Mutating a nanobody against a DUF4411 family protein

Our target was a DUF4411 family protein from Succinatimonas, with this sequence: MDKYLLDTNIFINAHRQYFPIDFCPAFWSFLEKLNQKGEVYSIENVWSEIARGSDQDLLKAWAKEHKSMFLNIDVKTALSVGQIIGDLQKSSYGFREVAIAEFAAAADSFVVAFAKENGFTVVSHEVSSKASISKKHIKIPDICSLYKVPYISIYQLFTKKKDVYQFVLKDLQDI

Our binder was a nanobody, numbered sequentially along its chain, and it started as: EVQLVESGGGVVQPGGSLRLSCVASRISLALMLFAWYRQTPGNQRDWLATILVNDNILYADSVKGRFTVSRDNAKNTVYLQMNSLRPEDTALYYCRDGLFSYWGQGTLVTVSS

The predicted pose of the binder on its target:
């Protein structure tokens, strides 16, 4: 059974742009149903980033109601972050120290490390730096590729689950 | 609920030294990374250094060779040893945990003749 780990931007971009909670509750129910089946999770660092939002933020309220979806970090994952960061410092790509530090301090480093140590596929909106890996901005797909951690977009997740789950708009006949 | 308390700031002359402390509560330092930042009025917080769970340490170029980070897991404390201080090091210094991104209240360092 494949397990998927969501980064922070999946939640934020969904609520702000694509699937606002008060407009497209079906997306949020989709996440909840996949979590109930043991297929979709995130981590407590991601929850903490969401929780820094305004008290009026529907996403913050949603995250508080679904805290069990956000798994705790263990020592193994924390040590794995350290190993990844050490490797990035020594890499032939020549990442800037400030870019490495920002990656280390963000939930992104823990998302990749957790997925690596526990056999998850990362789900992210970020795209690979195919032509040139940026020395200033470390992206999740690039680190996933370096450590052979599977990653997909949210749209690829929809495609994988389309035979089990569908989004439907509210009954338009009543408009 | 993580609490971080910085201390050890003060007034020093150029070329002087200070050691800052950050005591963490409600979190095990052994599971965490910690970072030091500083802020001058009207500016964003500038990253200075990060210590990882495996004791790997990152430094910003502006402080490399002058600042040293260490920690004592038994005391749940992270230290910033600042040497060869310059007037441009005058700032409010913060520690930050990397797991939940809580900040302390800061400790003021003033470097002036």
């Amino acid at each position: 059974m494949d397990k998927y780990l969501l980064d922070t931007n999946i939640f934020i971009n969904a609520h702000r742009q694509y699937f606002p909670i008060d407009f497209c509750p079906a997306f949020w129910s989709f996440l909840e149903k996949l979590n109930q089946k043991g297929e979709v999770y995130s981590i407590e660092n991601v929850w903490s980033e969401i929780a820094r939002g305004s008290d009026q933020d529907l996403l913050k309220a949603w995250a508080k109601e679904h805290k069990s979806m956000f798994l705790n970090i263990d020592v193994k994952t924390a040590l794995s972050v350290g190993q990844i960061i050490g490797d990035l410092q020594k890499s032939s790509y020549g990442f800037r120290e400030v870019a490495i530090a920002e990656f280390a301090a963000a939930a992104d480093s823990f998302v990749v490390a957790f997925a690596k140590e526990n056999g998850f596929t990362v789900v992210s909106h970020e795209v690979s730096s195919k032509a040139s890996i940026s020395k200033k901005h470390i992206k999740i797909p690039d680190i996933c590729s370096l450590y052979k951690v599977p990653y997909i977009s949210i749209y690829q997740l929809f495609t994988k689950k389309k035979d089990v789950y569908q989004f439907v708009l509210k009954d338009l006949q009543d408009i | 609920e993580v609490q971080l308390v910085e201390s050890g700031g003060g007034v020093v002359q150029p070329g002087g030294s200070l050691r800052l402390s950050c005591v963490a509560s409600r979190i095990s330092l052994a599971l965490m990374l910690f970072a030091w930042y500083r802020q001058t009025p009207g500016n964003q917080r500038d990253w200075l250094a990060t210590i990882l769970v495996n004791d790997n340490i990152l430094y910003a170029d502006s402080v490399k060779g002058r600042f040293t980070v260490s920690r004592d897991n038994a005391k749940n404390t992270v230290y910033l040893q600042m040497n060869s201080l310059r007037p441009e090091d005058t700032a409010l210094y913060y520690c930050r945990d990397g797991l939940f991104s809580y900040w302390g209240q800061g400790t003021l360092v003033t470097v002036s003749s």

Every structure and outcome here was computed, and none was confirmed by experiment.

We began with L33R, in the binder's CDR1, where the leucine rested against target A104 and F110. The variant was predicted to lose a great deal of affinity. It could not be placed reliably on the target, perhaps because a long, charged side chain suited that nonpolar patch poorly.

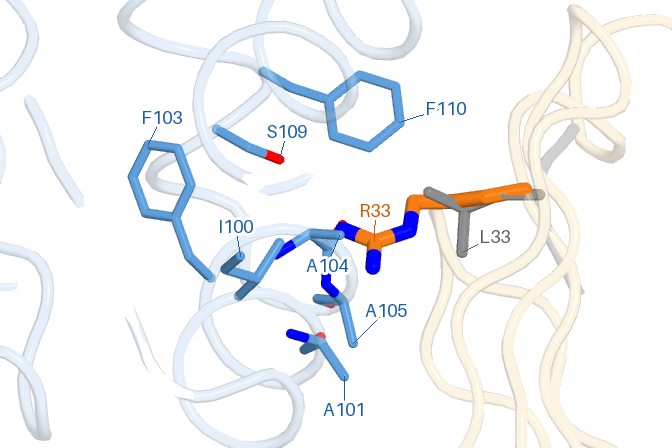
L33R is overlaid on the earlier pose near target A104 and F110, with the old side chain gray, the new one orange and target residues blue. Each close-up shows one of several predicted models, with close polar atoms joined by dashes; only those that persist from model to model count as bonds in the text.

Step two was R96L, in CDR3, where the arginine only grazed target A105. With this mutation, the target was expected to find the binder a looser partner. Leucine grazed A105 too, and binder S101 gained a hydrogen bond to target R52, so the contacts did not explain the loss.

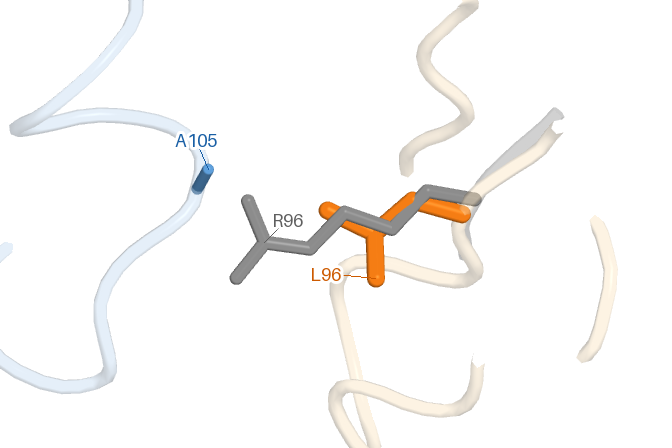
R96L is shown beside target A105.

Step three combined V53W, I57Q and F100T. In CDR2, V53 lay against target A78 and L79, and I57 brushed target Q89. In CDR3, F100 met target E44 and S48 and made a backbone hydrogen bond to target R52. There was reason to expect weaker binding. Tryptophan shifted to target L79 and G82, and binder Q57 and Y59 made backbone hydrogen bonds to target Q89 and E97. But threonine held no lasting contact, and binder L58 left target I85. The lost packing may have outweighed the new bonds.

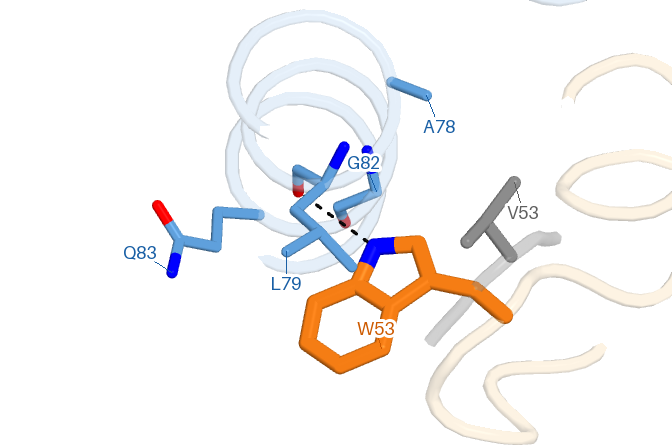
V53W is shown with target A78, L79, G82 and Q83.

Step four was A30L, at a CDR1 alanine with no lasting target contact. Binding was expected to increase over the starting design, and this variant became the running best. Leucine made no lasting contact either, which left the gain unexplained.

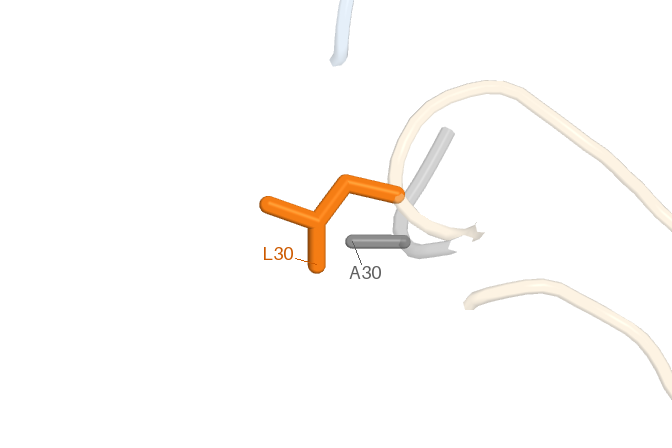
A30L is shown with no target residue near enough to draw.

Step five brought together L33R, N56S and G98V. Binder L33 sat on target A104 and F110, N56 in CDR2 hydrogen-bonded to target Q89, and G98 in CDR3 skimmed target A105 and F110. Affinity was estimated to be far lower than that of the running best. No dependable complex emerged. The arginine was a likely suspect, having done the same alone.

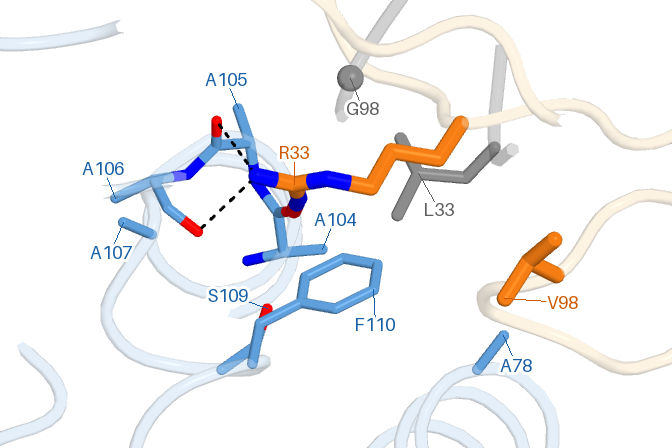
L33R and G98V are shown near target A104, A105 and F110.

Step six paired L30V with L58F. Binder L30 had no steady partner, while L58 in CDR2 nestled among target I85, Q89, I100 and A101. The variant was predicted to lose much affinity. Valine still had no partner, and phenylalanine kept the same neighbors. Binder Y37 and R96 gained polar contacts with target E102, but binder N54 lost its hydrogen bond to the backbone of target G82, and binder D61 approached the like-charged target E97. The larger ring may have nudged the binder out of position.

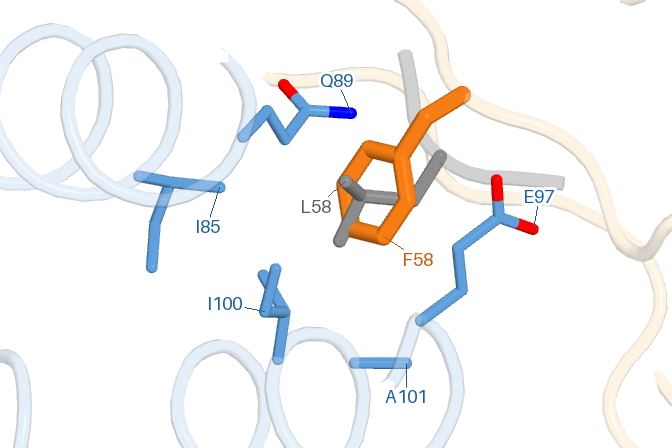
L58F is shown with target I85, Q89, E97, I100 and A101.

Step seven was I57N with Y59N, at CDR2 residues whose backbones hydrogen-bonded to target Q89 and E97 in the running best. The target was expected to find this variant a looser partner. Both bonds survived, so the contacts offered no explanation, though the larger side chains might have supported the binder's own structure.

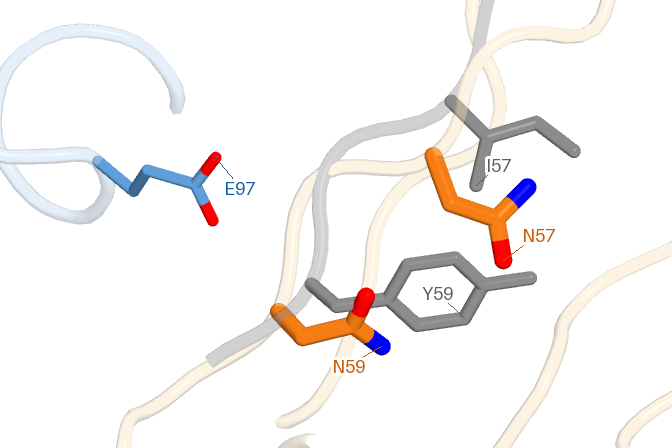
I57N and Y59N are shown near target E97.

Step eight combined L31I, L52F and N56T. In CDR1, L31 touched target D74 and V75. In CDR2, L52 lay on target G82 and I85, and N56 hydrogen-bonded to target Q89. There was reason to expect stronger binding, and all three joined A30L in the running best. Isoleucine kept target V75, threonine traded the hydrogen bond for glancing contacts, and binder L99 picked up packing on target N45. Phenylalanine kept leucine's partners and added target V81 and A104. That broader nonpolar coverage plausibly helped, although no variant isolated it.

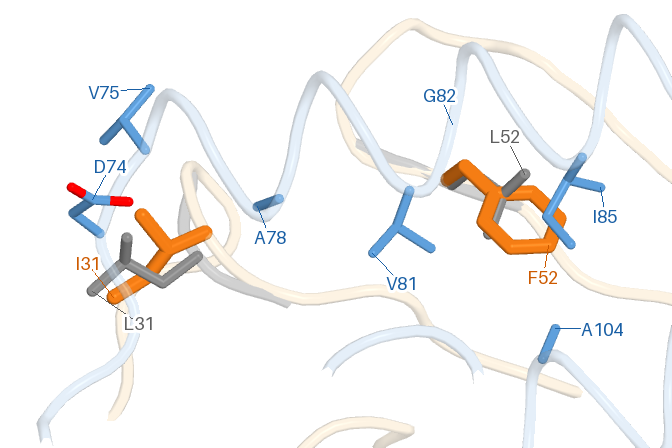
L52F and L31I are shown with target V75, V81, G82, I85 and A104.

Step nine, F52W, changed the ring that now covered target V81, G82, I85 and A104. Binding was expected to decrease sharply relative to the running best. Yet tryptophan kept those contacts, reached target F110 and hydrogen-bonded to the backbone of target A78, while binder K64 gained a salt bridge to target E97. The contacts did not account for the drop, but the double ring may have been too bulky.

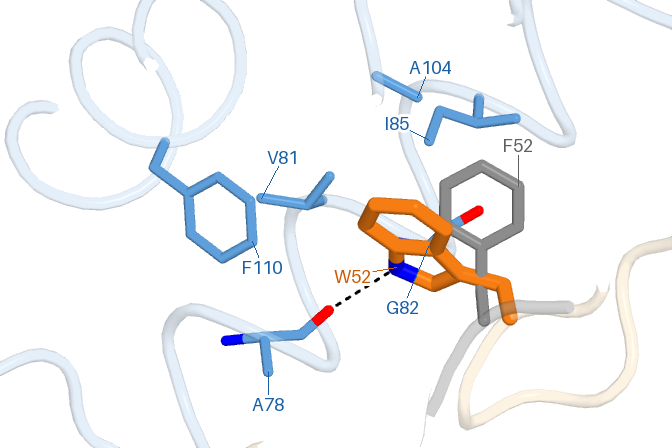
F52W is shown with target A78, V81, G82, I85, A104 and F110.

Step ten was T50V, at a CDR2 threonine that just reached target A101. Affinity was estimated to be far lower than that of the running best, and the binder's placement became uncertain. Valine is about the same size, so the missing hydroxyl may have mattered, though no target contact showed why.

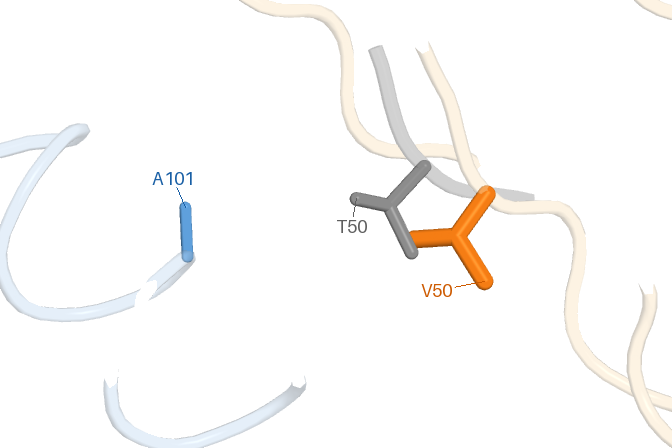
T50V is shown beside target A101.

Step eleven was V53I, where the binder's valine leaned on target A78 and L79. The variant was predicted to keep roughly the affinity of the running best, and it was not carried forward. Isoleucine met the same two residues, and binder K64 formed a salt bridge with target E97. Apparently the extra carbon fitted but added little.

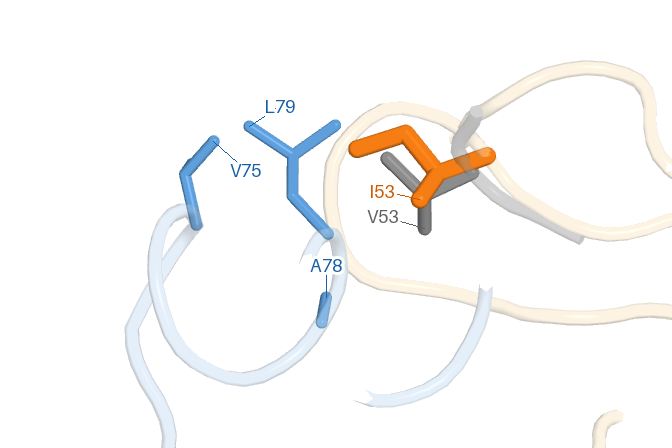
V53I is shown with target V75, A78 and L79.

Step twelve combined I31T, L99I and F100Y. Binder I31 touched target V75, L99 in CDR3 lay against target N45, I73 and F110, and F100 met target E44 and bonded through its backbone to target R52. The target was expected to find this binder a looser partner. Threonine and isoleucine kept the old packing partners, with isoleucine adding target E44. Tyrosine hydrogen-bonded to target E44 and, through its backbone, to target S48 in place of R52. Binder N54 lost its bond to target G82. That loss, or a polar threonine against nonpolar V75, may have contributed.

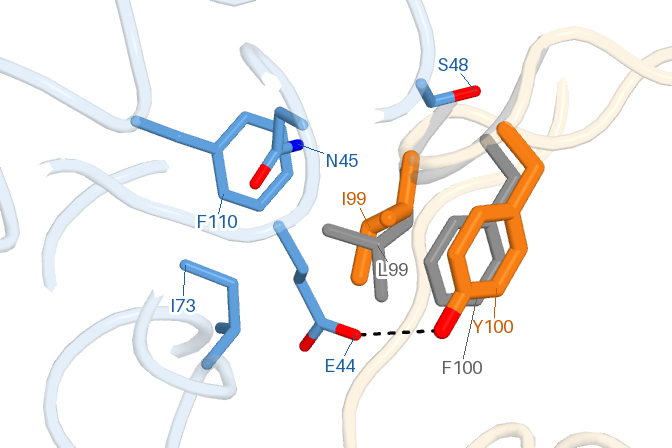
L99I and F100Y are shown with target E44, N45, S48, I73 and F110.

Step thirteen joined L58F, G98A and F100V. Binder L58 sat among target I85, Q89, I100 and A101, G98 skimmed target A104, A105 and F110, and F100 engaged target E44 and R52. There was reason to expect much weaker binding. With no trustworthy arrangement to inspect, the loss could not be divided among the three mutations.

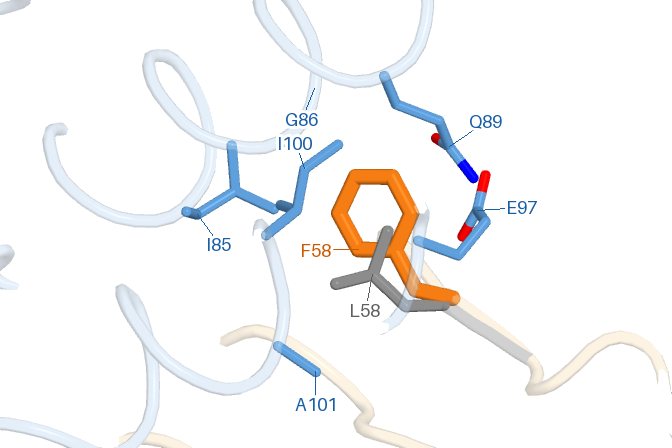
L58F is overlaid on the earlier pose near target I85, Q89, I100 and A101.

Step fourteen took L58F alone, at that same site among target I85, Q89, I100 and A101. Binding was expected to fall far below the running best. The ring left target I85 for E97, binder N54 and I57 lost their hydrogen bonds, and binder D61 gained a backbone bond to E97 while bringing two negative charges close. The site seemed sized for leucine, and this mutation could have been enough to spoil steps six and thirteen.

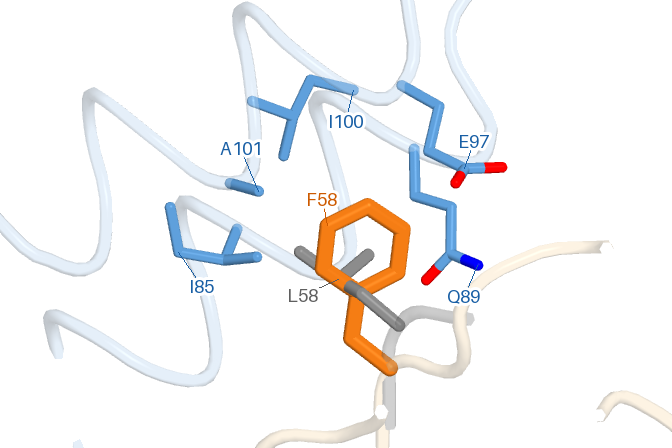
L58F is shown among target I85, Q89, E97, I100 and A101.

Step fifteen combined F52Y, N54M and S101E. Binder F52 covered target V81, G82, I85 and A104, N54 hydrogen-bonded to the backbone of G82, and S101 in CDR3 brushed target R52 and A105. Affinity was estimated to be far lower than that of the running best, with no reliable complex. A hydroxyl on a nonpolar patch or the removal of asparagine's bonding amide could each have been costly.

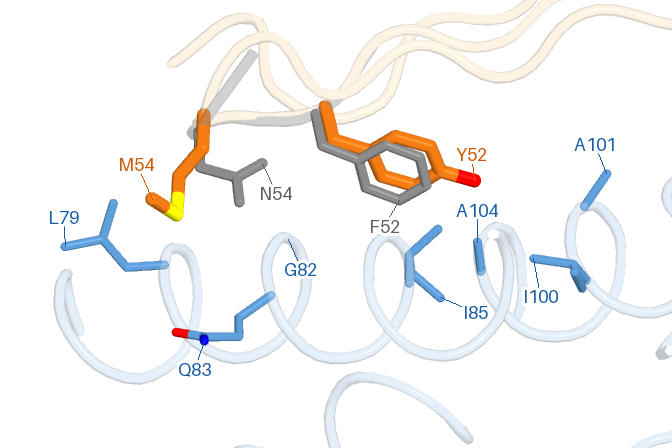
F52Y and N54M are shown near target L79, G82, I85 and A104.

Step sixteen was T50Y, L58Y and L99M. Binder T50 grazed target A101, L58 occupied its site beside target I85 and I100, and L99 rested on target N45, I73 and F110. The variant was predicted to lose affinity heavily, and it found no convincing position on the target. Two new rings near A101 may have crowded the interface, in keeping with L58F, and tyrosine also removed the threonine that even valine had failed to replace.

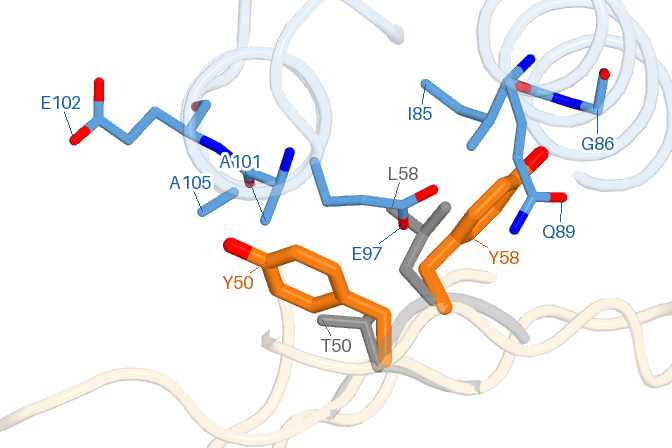
L58Y and T50Y are overlaid on the earlier pose near target I85, Q89, E97 and A101.

Step seventeen paired G98N with S101G. Binder G98 lightly touched target A104, A105 and F110, as S101 did target R52 and A105. The target was expected to find this variant a tighter partner, and both mutations entered the running best. Asparagine hydrogen-bonded to the backbone of target A104 and settled against A105, although binder L99 stopped packing against target N45. The new bond was a plausible reason, but the glycine's share was never separated out.

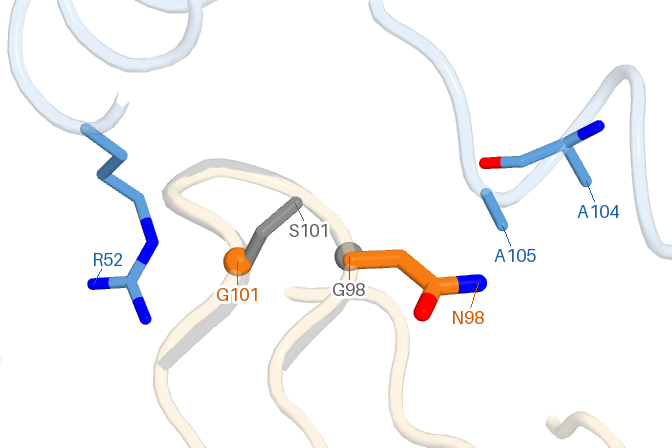
G98N and S101G are shown with target R52, A104 and A105.

Step eighteen returned to L33R, with the binder's leucine now resting on target F110. There was reason to expect far weaker binding. Arginine lay against target A104 and F110 and hydrogen-bonded to target S109 and the A104 backbone. Binder T56 gained a bond to target G82, and binder L99 regained packing on target N45 but lost its backbone bond there. Binder R96 also lost its bond to the backbone of target A105. Burying a charge probably cost more than the new contacts repaid.

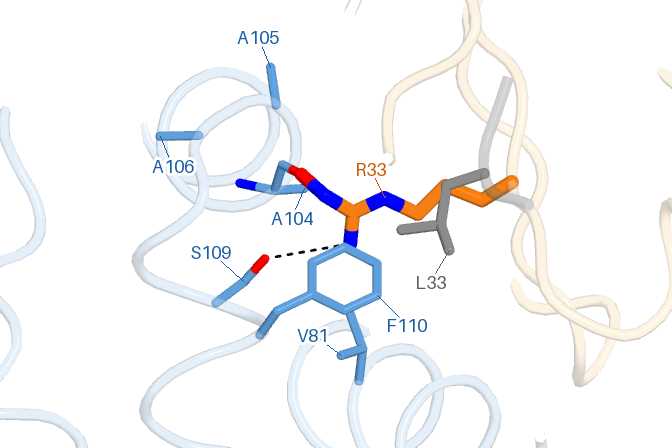
L33R is shown with target V81, A104, A105, S109 and F110.

The best design overall carried A30L, L31I, L52F, N56T, G98N and S101G. It was predicted to bind far better than the start, through a confidently modelled interface, and its sequence was: EVQLVESGGGVVQPGGSLRLSCVASRISLLIMLFAWYRQTPGNQRDWLATIFVNDTILYADSVKGRFTVSRDNAKNTVYLQMNSLRPEDTALYYCRDNLFGYWGQGTLVTVSS

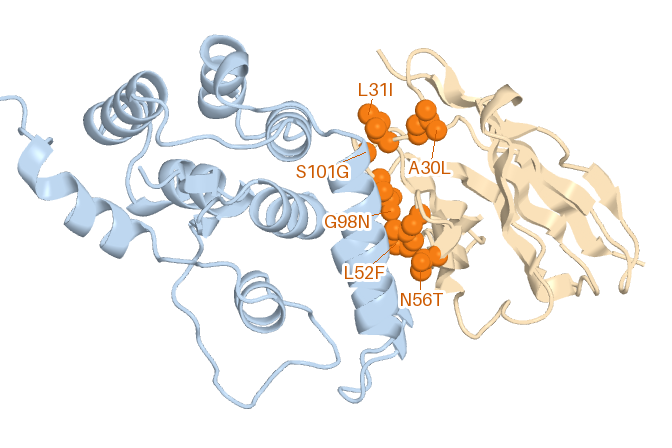
The whole final complex is shown with the target pale blue, the binder pale orange and the side chains that differ from the start as orange spheres.

So what did this target want from a binder? The predictions favored well-fitted nonpolar side chains on its helices. In the binder, that meant phenylalanine at 52 over target V81, G82, I85 and A104, leucine at 58 beside target I85 and I100, and valine or isoleucine at 53 on target A78 and L79. Binder L33 and L99 shared target F110, I31 covered target V75, and F100 met target E44 and S48. The framework's W47, never mutated, lay on target E97, V98 and A101.

Around that packing, the favored design reached the target's backbone with polar side chains, binder N54 to G82, N98 to A104 and R96 to A105. The predictions also preferred binder L30, T50 and the I57 and Y59 pair, for reasons the contacts left open. They argued against arginine at 33, an aromatic ring at 58 and tryptophan at 52, even where those mutations brought new contacts.